# Fitting a minibinder to the sheet and helices of PqqD

An arginine stood out on the β-sheet of PqqD, a charged side chain in a patch otherwise rich in valine and isoleucine. This bacterial protein, which takes part in pyrroloquinoline quinone biosynthesis, was the target of a 75-residue minibinder.

Target sequence: MEPTDLKDLTFSKKEDFVTREIAGETIIVPIRKQAGDLESIYTLNELGTTIWGMIDGKTKVSKIIEAIHENYNTSRENAARDVVEFLQSLEEARLIQSSK

Starting binder: PRRAVRRAAEEFPPPLQRVKAEALRLEDPGEARRRVEAALDRLEEEDAAVLRRPRPPPGTPGLRIYEYRLPPPPQ

Predicted structure:
């Protein structure tokens, strides 16, 4: 995944997980051997949970960055870096995949 | 090369071990989903008081990975 071209991408969640939001954070539990690491449980903090809710196969990364920039007191450059790094982490963990 | 990350759930209460056990037992995804959801329902009922801790304010979005591996055999 190349950072410079991410703004036009969309991502979707992979399907073989159970997710639950508890106390503003998200718990993600794989339920099939092919999805993520079945021996793992993943959690997202409050900001990660916010971004996770925008991963729907149709919201572009640029829109996610704008939402973080607008709703948190941070620069657009910091929001872009943080969102991109987070999405890369989710993709590396096989929780999401890019859509076209 | 990337090393495997091996960590128990350091911040989560023991009920997540029950959730993990359900996910590991089953080849049928429909039943696995149902049992994991039931375990998460119990965790949610036991509830925010157990999970509610002072936390640093969120500065960046974060993903944590907890790996639940079988303990090594006793020595």
């Amino acid at each position: 995944m190349e950072p410079t071209d991410l703004k036009d991408l969309t991502f979707s969640k992979k399907e073989d997980f159970v997710t639950r939001e508890i106390a503003g954070e998200t718990i993600i539990v794989p339920i099939r051997k092919q999805a993520g690491d079945l021996e793992s449980i993943y959690t997202l903090n409050e900001l990660g949970t916010t971004i996770w809710g925008m991963i729907d196969g149709k919201t572009k990364v640029s829109k996610i960055i704008e939402a973080i920039h607008e709703n948190y007191n941070t620069s657009r450059e910091n929001a872009a870096r943080d969102v991109v790094e987070f999405l890369q982490s989710l993709e590396e963990a096989r929780l999401i995949q890019s859509s076209k | 090369p990337r090393r495997a990350v091996r960590r128990a759930a350091e911040e989560f209460p023991p009920p997540l071990q029950r959730v993990k056990a359900e996910a590991l037992r089953l080849e049928d995804p429909g039943e696995a989903r149902r049992r994991v959801e039931a375990a998460l329902d119990r965790l949610e009922e036991e509830d925010a008081a157990v999970l509610r801790r002072p936390r640093p304010p969120p500065g960046t979005p974060g993903l944590r990975i907890y790996e639940y591996r079988l303990p090594p055999p006793p020595q």

The binder began with its second helix across that arginine, target R20, its first helix near target V29 and I41, and a short strand along the sheet's edge. Each candidate was built from, and compared with, the working design, the best up to that point. All structures and effects here came from a structural model and remain plausible predictions, untested by experiment.

## The paired strand

Variant R2P/R64E/Y66W had higher predicted affinity than the start and became the working design. The binder's strand slid along its partner: the backbone hydrogen bond at position 64 moved from target T43 to N45, and that at 66 from target I41 to T43. Near the N-terminus, P2 gave up a faint contact with target E92. The new register may have helped, though no single substitution could take the credit.

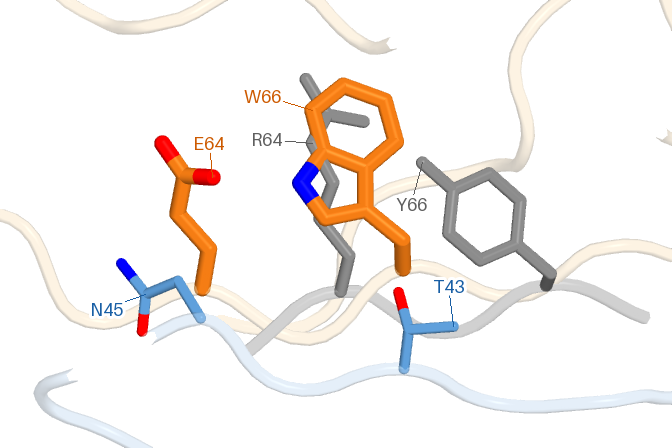
R64E and Y66W by target T43 and N45, with the old binder overlaid on the new pose, old side chains gray, new ones orange and target residues blue. Only one of the repeated predictions is pictured each time, with dashes for its possible hydrogen bonds; the description keeps to bonds found in a majority of the models.

The binder with L70N was a weaker predicted hit and was set aside. Just past the strand, L70 had shared a backbone hydrogen bond with target E39, whereas asparagine held no lasting contact. Binder E64 also lost its backbone pairing with target N45, suggesting that leucine helped seat the whole strand.

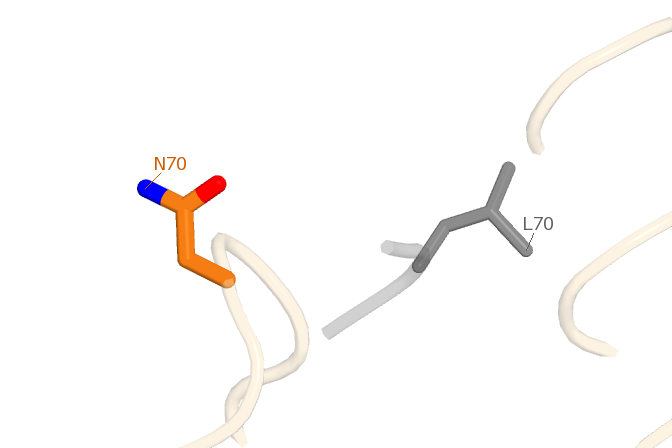
L70N, with the old binder overlaid on the new pose.

## The face of the sheet

Next came D47I, modelled as a tighter binder and carried forward. The aspartate in the second helix had no stable partner, but isoleucine rested against target I22 and I27. Covering these greasy side chains probably outweighed the loss of binder E44's salt bridge to target R20.

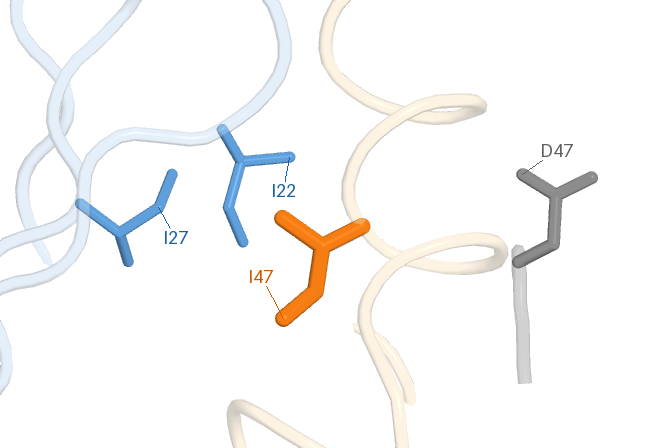
D47I by target I22 and I27, with the old binder overlaid.

Relative to the working design, F12R/K20L/P54R made the predicted interaction neither stronger nor weaker, and it was not kept. Loop residue R12 abandoned the phenylalanine's contacts with target I27, I41 and T43. In the first helix, L20 traded lysine's hydrogen bonds to the target backbone for contact with target I41, while loop residue R54 grazed target T43. Losses and gains may have cancelled.

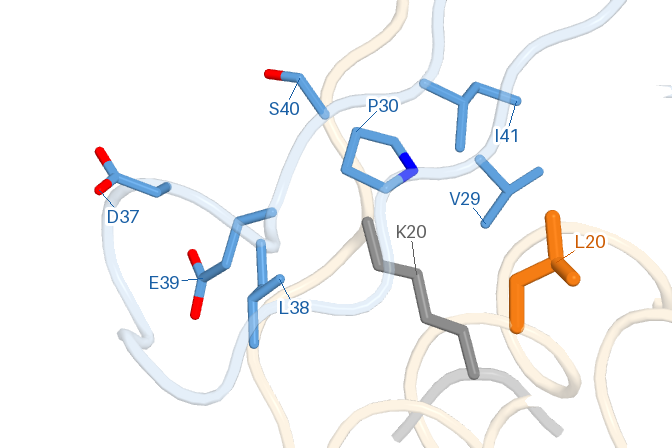
K20L among target V29, P30 and D37 through I41.

F12R/L51V/W66Y greatly impaired predicted binding and was dropped. It removed the F12 ring, shortened a second-helix leucine that had touched target I22, E25 and T43, and restored the strand's tyrosine. The binder could not be placed reliably, so no new contacts were available to explain the fall.

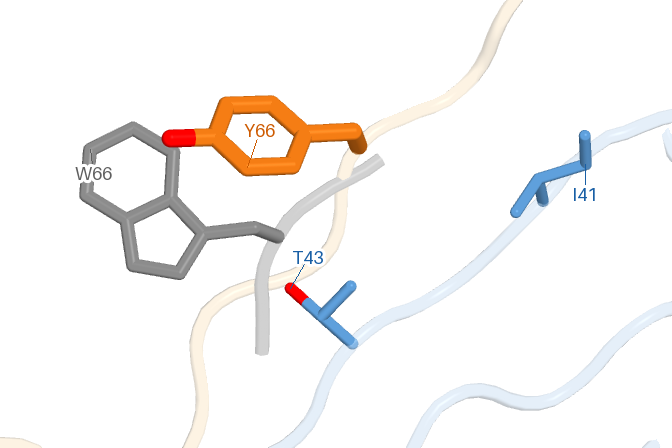
W66Y near target I41 and T43.

With Q17W, the computed verdict was improvement, and the substitution stayed. Glutamine in the first helix had made no persistent contact, whereas tryptophan lay across target E39, S40 and I41. Its broad ring likely buried more of the target's edge strand.

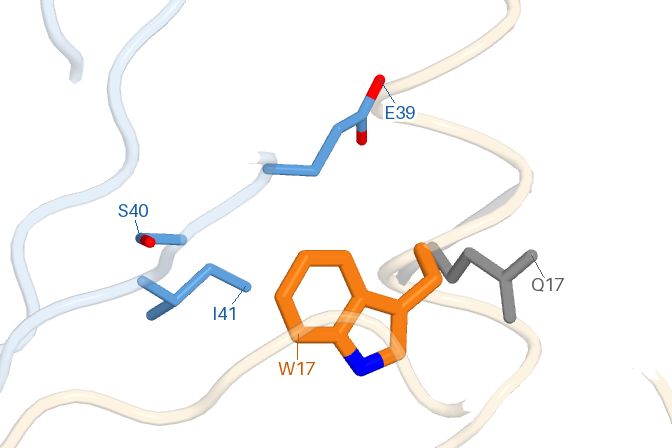
Q17W with target E39, S40 and I41.

Variant A4N/E44W/R69F had far lower predicted affinity and was discarded. Binder A4 had skimmed target E85 and S89, E44 had leaned on target I22, and R69 had brushed target E39 and S40. With no trustworthy arrangement for the new complex, the cause remained open.

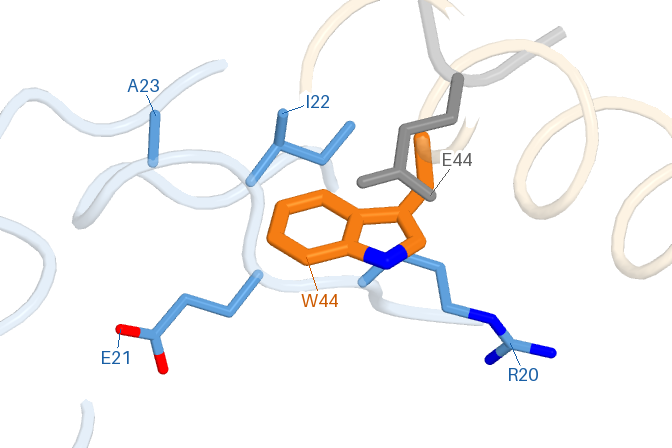
E44W near target R20 through A23.

## Around target I41

The binder with K20F was a weaker predicted hit, so lysine stayed. It had touched target V29 and hydrogen-bonded to the backbone of target P30 and S40, bonds that phenylalanine cannot make. The ring settled on target I41, while binder L16 lost that residue and F12 lost target I27 and T43. Since leucine had been tolerated here in combination, aromatic bulk disturbing its neighbors was a plausible cause.

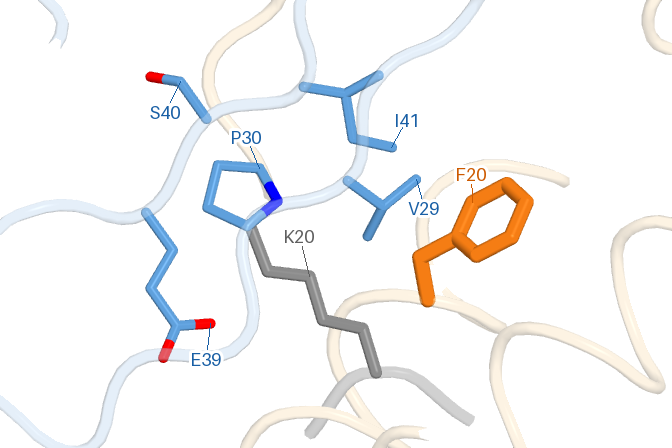
K20F with target V29, P30 and E39 through I41.

The next candidate, W17R/Y68F, was modelled as a looser binder and was not adopted. Arginine lost the tryptophan's hold on target E39, S40 and I41. In the strand, F68 retained tyrosine's backbone bond to target I41 and contact with T43. The missing tryptophan was the visible change, but either substitution could have contributed.

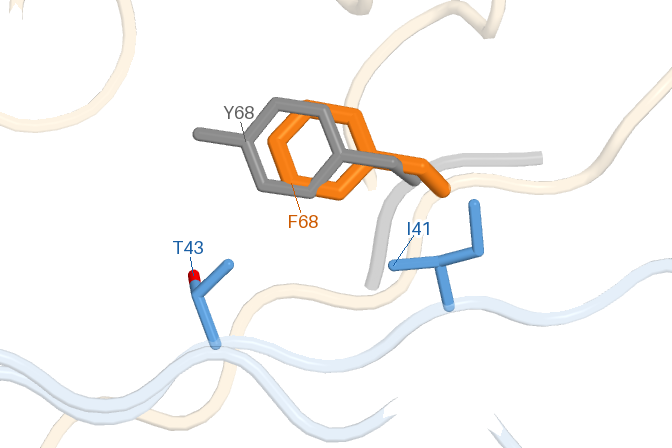
Y68F beside target I41 and T43.

Compared with the working design, F12P made the expected interaction weaker and was passed over. Proline kept none of the ring's contacts with target I27, I41 and T43. Those had also vanished in the neutral candidate containing F12R, so either its other substitutions had compensated or proline's rigid backbone carried an extra cost.

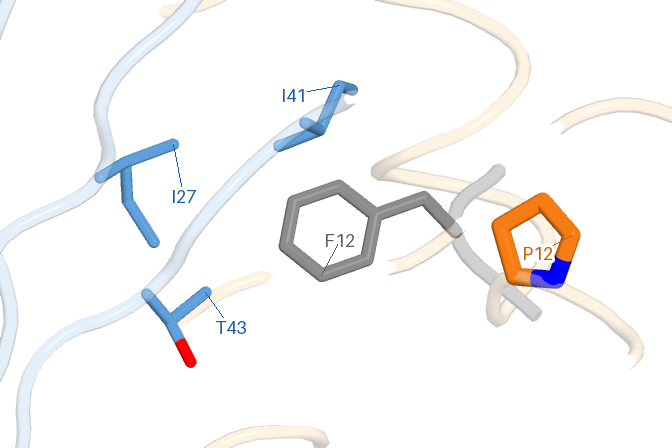
F12P near target I27, I41 and T43.

Y68F alone was worth a look, because it impaired predicted binding, and tyrosine was retained. Both residues paired with the backbone of target I41 and touched T43, so the contacts did not explain why the hydroxyl mattered. The earlier W17R/Y68F loss therefore could not be pinned on W17R alone.

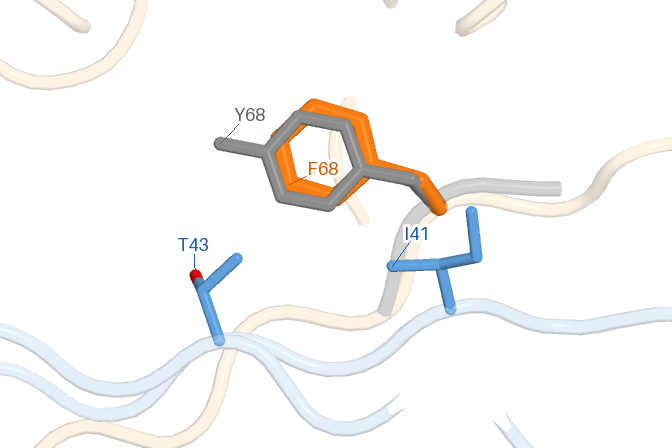
Y68F with target I41 and T43.

For K20A/E27P, the computed verdict was no change, and the working design stood. Alanine lacked lysine's hydrogen bonds and only just reached target V29 and I41, while proline, between the helices, lost a glancing contact with target K33. The lysine's bonds thus looked dispensable, supporting crowding as the trouble with K20F.

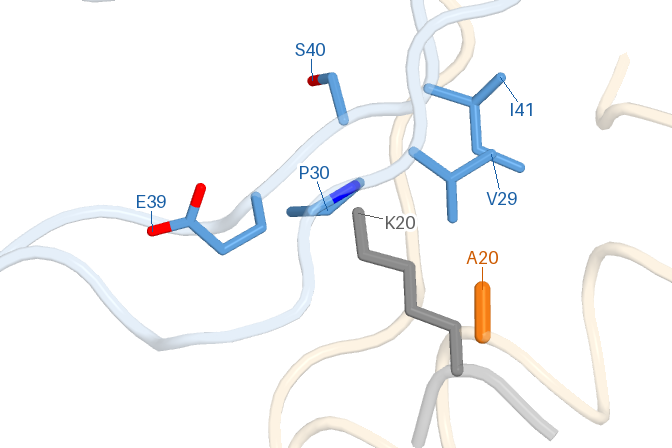
K20A with target V29, P30 and E39 through I41.

## The strand and the target's helices

Variant P2L/E67D had much lower predicted affinity and was rejected. Strand residue E67 had hydrogen-bonded to target S40 and lain against Y42, but aspartate, one carbon shorter, held neither. L2 lost proline's light touch on target S89. The binder shifted and F12 came off the sheet, perhaps for want of glutamate's reach, although E67D was not isolated.

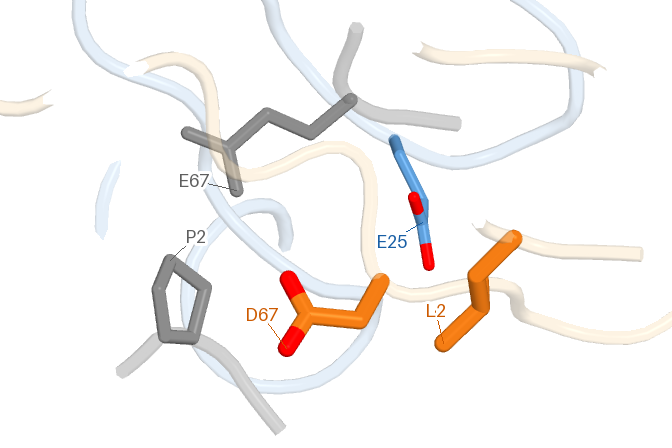
E67D and P2L, with target E25 drawn and the old binder overlaid.

The binder with P2L/L26Q/R69V was a far weaker predicted hit and was also dropped. Loop position 26 lost its backbone hydrogen bond to target K33. As the binder moved, the faint contacts of position 69 drifted to target D37 and L38, and that of position 2 to target T43. Binder L63 left target L47, I51 and D82. P2L was common to both displaced candidates, making it an unproven suspect.

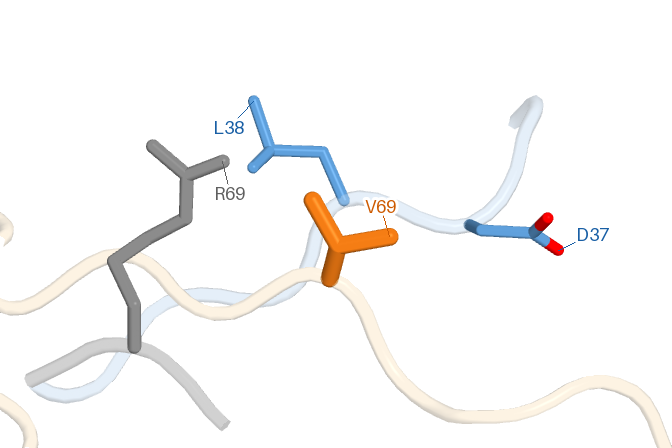
R69V by target D37 and L38, with the old binder overlaid.

Then came P2R/W66Y, predicted to bind as tightly as the working design, which stayed unchanged. Position 2 swapped a slight contact with target S89 for one with E92, and Y66 kept the backbone bond to target T43. Because undoing these substitutions cost nothing apparent, R64E seemed the likeliest source of the first candidate's gain.

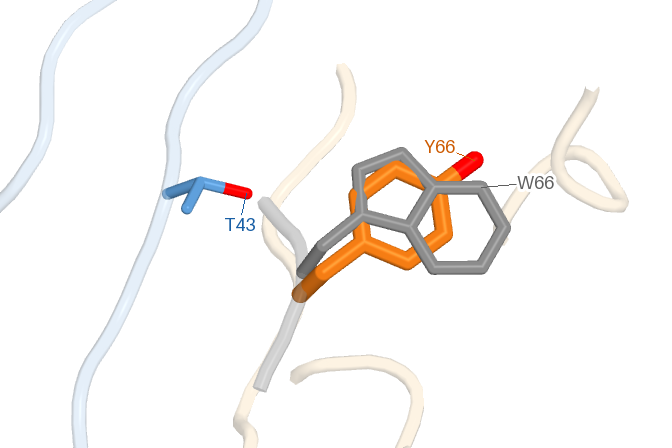
W66Y beside target T43.

Relative to the working design, L16I/I65E made the modelled interaction much weaker and was discarded. First-helix position 16 still touched target I41, but strand position 65 lost target L44, F86 and L90, and the binder shifted. Burying a charge among such hydrophobic residues is costly, which made I65E the more probable cause.

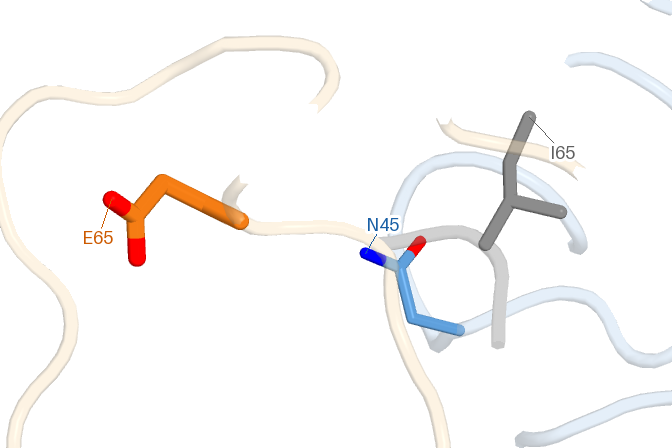
I65E near target N45, with the old binder overlaid.

## The charged rim and the second helix

E27D/P54R improved predicted binding and joined the working design. In the loop between the helices, D27 turned a marginal contact with target K33 into a salt bridge. After the second helix, where proline had no regular partner, R54 formed a salt bridge with target E25 and a hydrogen bond to T43. Both matched nearby charges, but their shares of the gain were not separated.

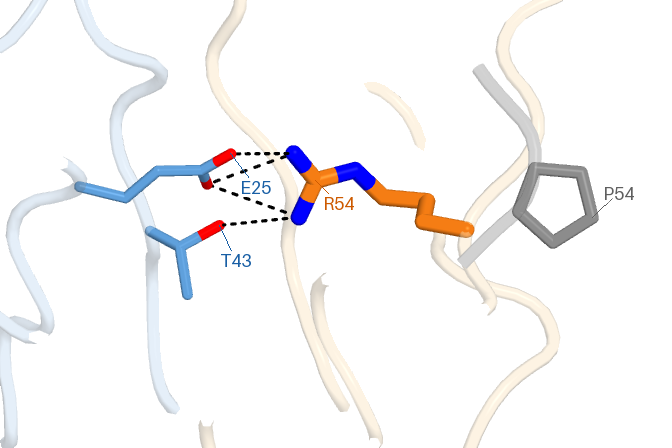
P54R with target E25 and T43.

When E44D was introduced, the computed verdict was no change, and glutamate stayed. Both acids touched target I22 from the second helix, suggesting that length mattered little there. Binder D27 lost its salt bridge to target K33 as the L24 backbone picked up that lysine, so the bridge may not have been essential.

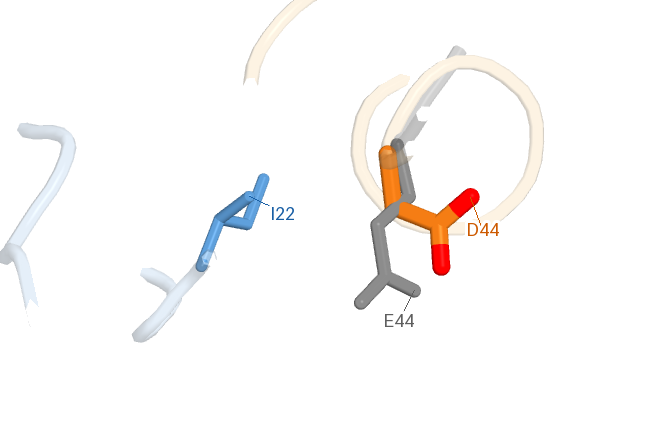
E44D beside target I22.

Variant E37P/I65M/W66L had far lower predicted affinity and was not kept. P37 still touched target V18 but lost the salt bridge to R20. M65 retained the hydrophobic patch and added target Y42 and S89, while L66 preserved the backbone bond to target T43. Proline may have distorted the second helix, though the strand substitutions could not be cleared.

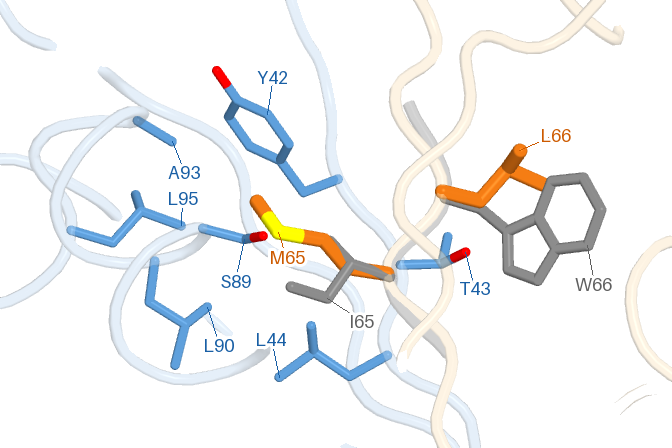
I65M and W66L with target Y42, T43, L44, S89 and L90.

## The whole interface

The best design carried R2P/Q17W/E27D/D47I/P54R/R64E/Y66W and was predicted to bind far better than the start, with a confidently modelled interface.

Final binder: PPRAVRRAAEEFPPPLWRVKAEALRLDDPGEARRRVEAALDRLEEEIAAVLRRRRPPPGTPGLEIWEYRLPPPPQ

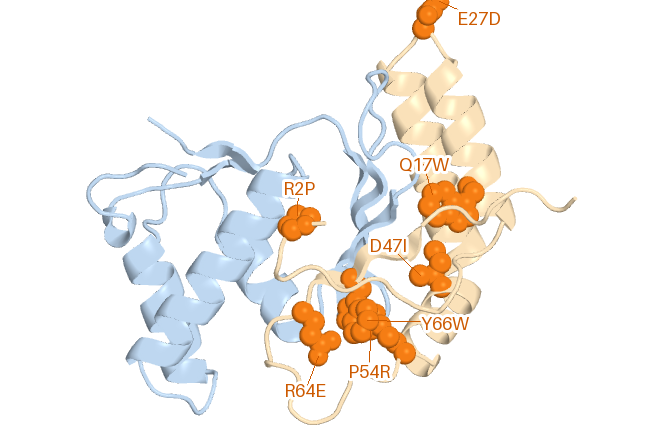
The final complex, with the target pale blue, the binder pale orange and side chains that differ from the start as orange spheres.

The predictions favored a binder whose backbone at 64, 66, 68 and 70 paired with target N45, T43, I41 and E39, with glutamate at 64, tyrosine at 68 and leucine at 70. They also favored hydrophobic cover: binder L63 and I65 against the target's helices, I47 on target I22 and I27, and aromatic F12 and W17 around target I41. At the rim, the preferred design matched charges, with binder E37 and D41 facing target R20, R54 facing target E25, and D27 facing target K33.

The predictions disfavored proline at binder position 12, phenylalanine at 20 or 68, and asparagine at 70. Less certainly, because they came only in combinations, they argued against leucine at 2, proline within the second helix, a charge at 65 and a shortened acid at 67.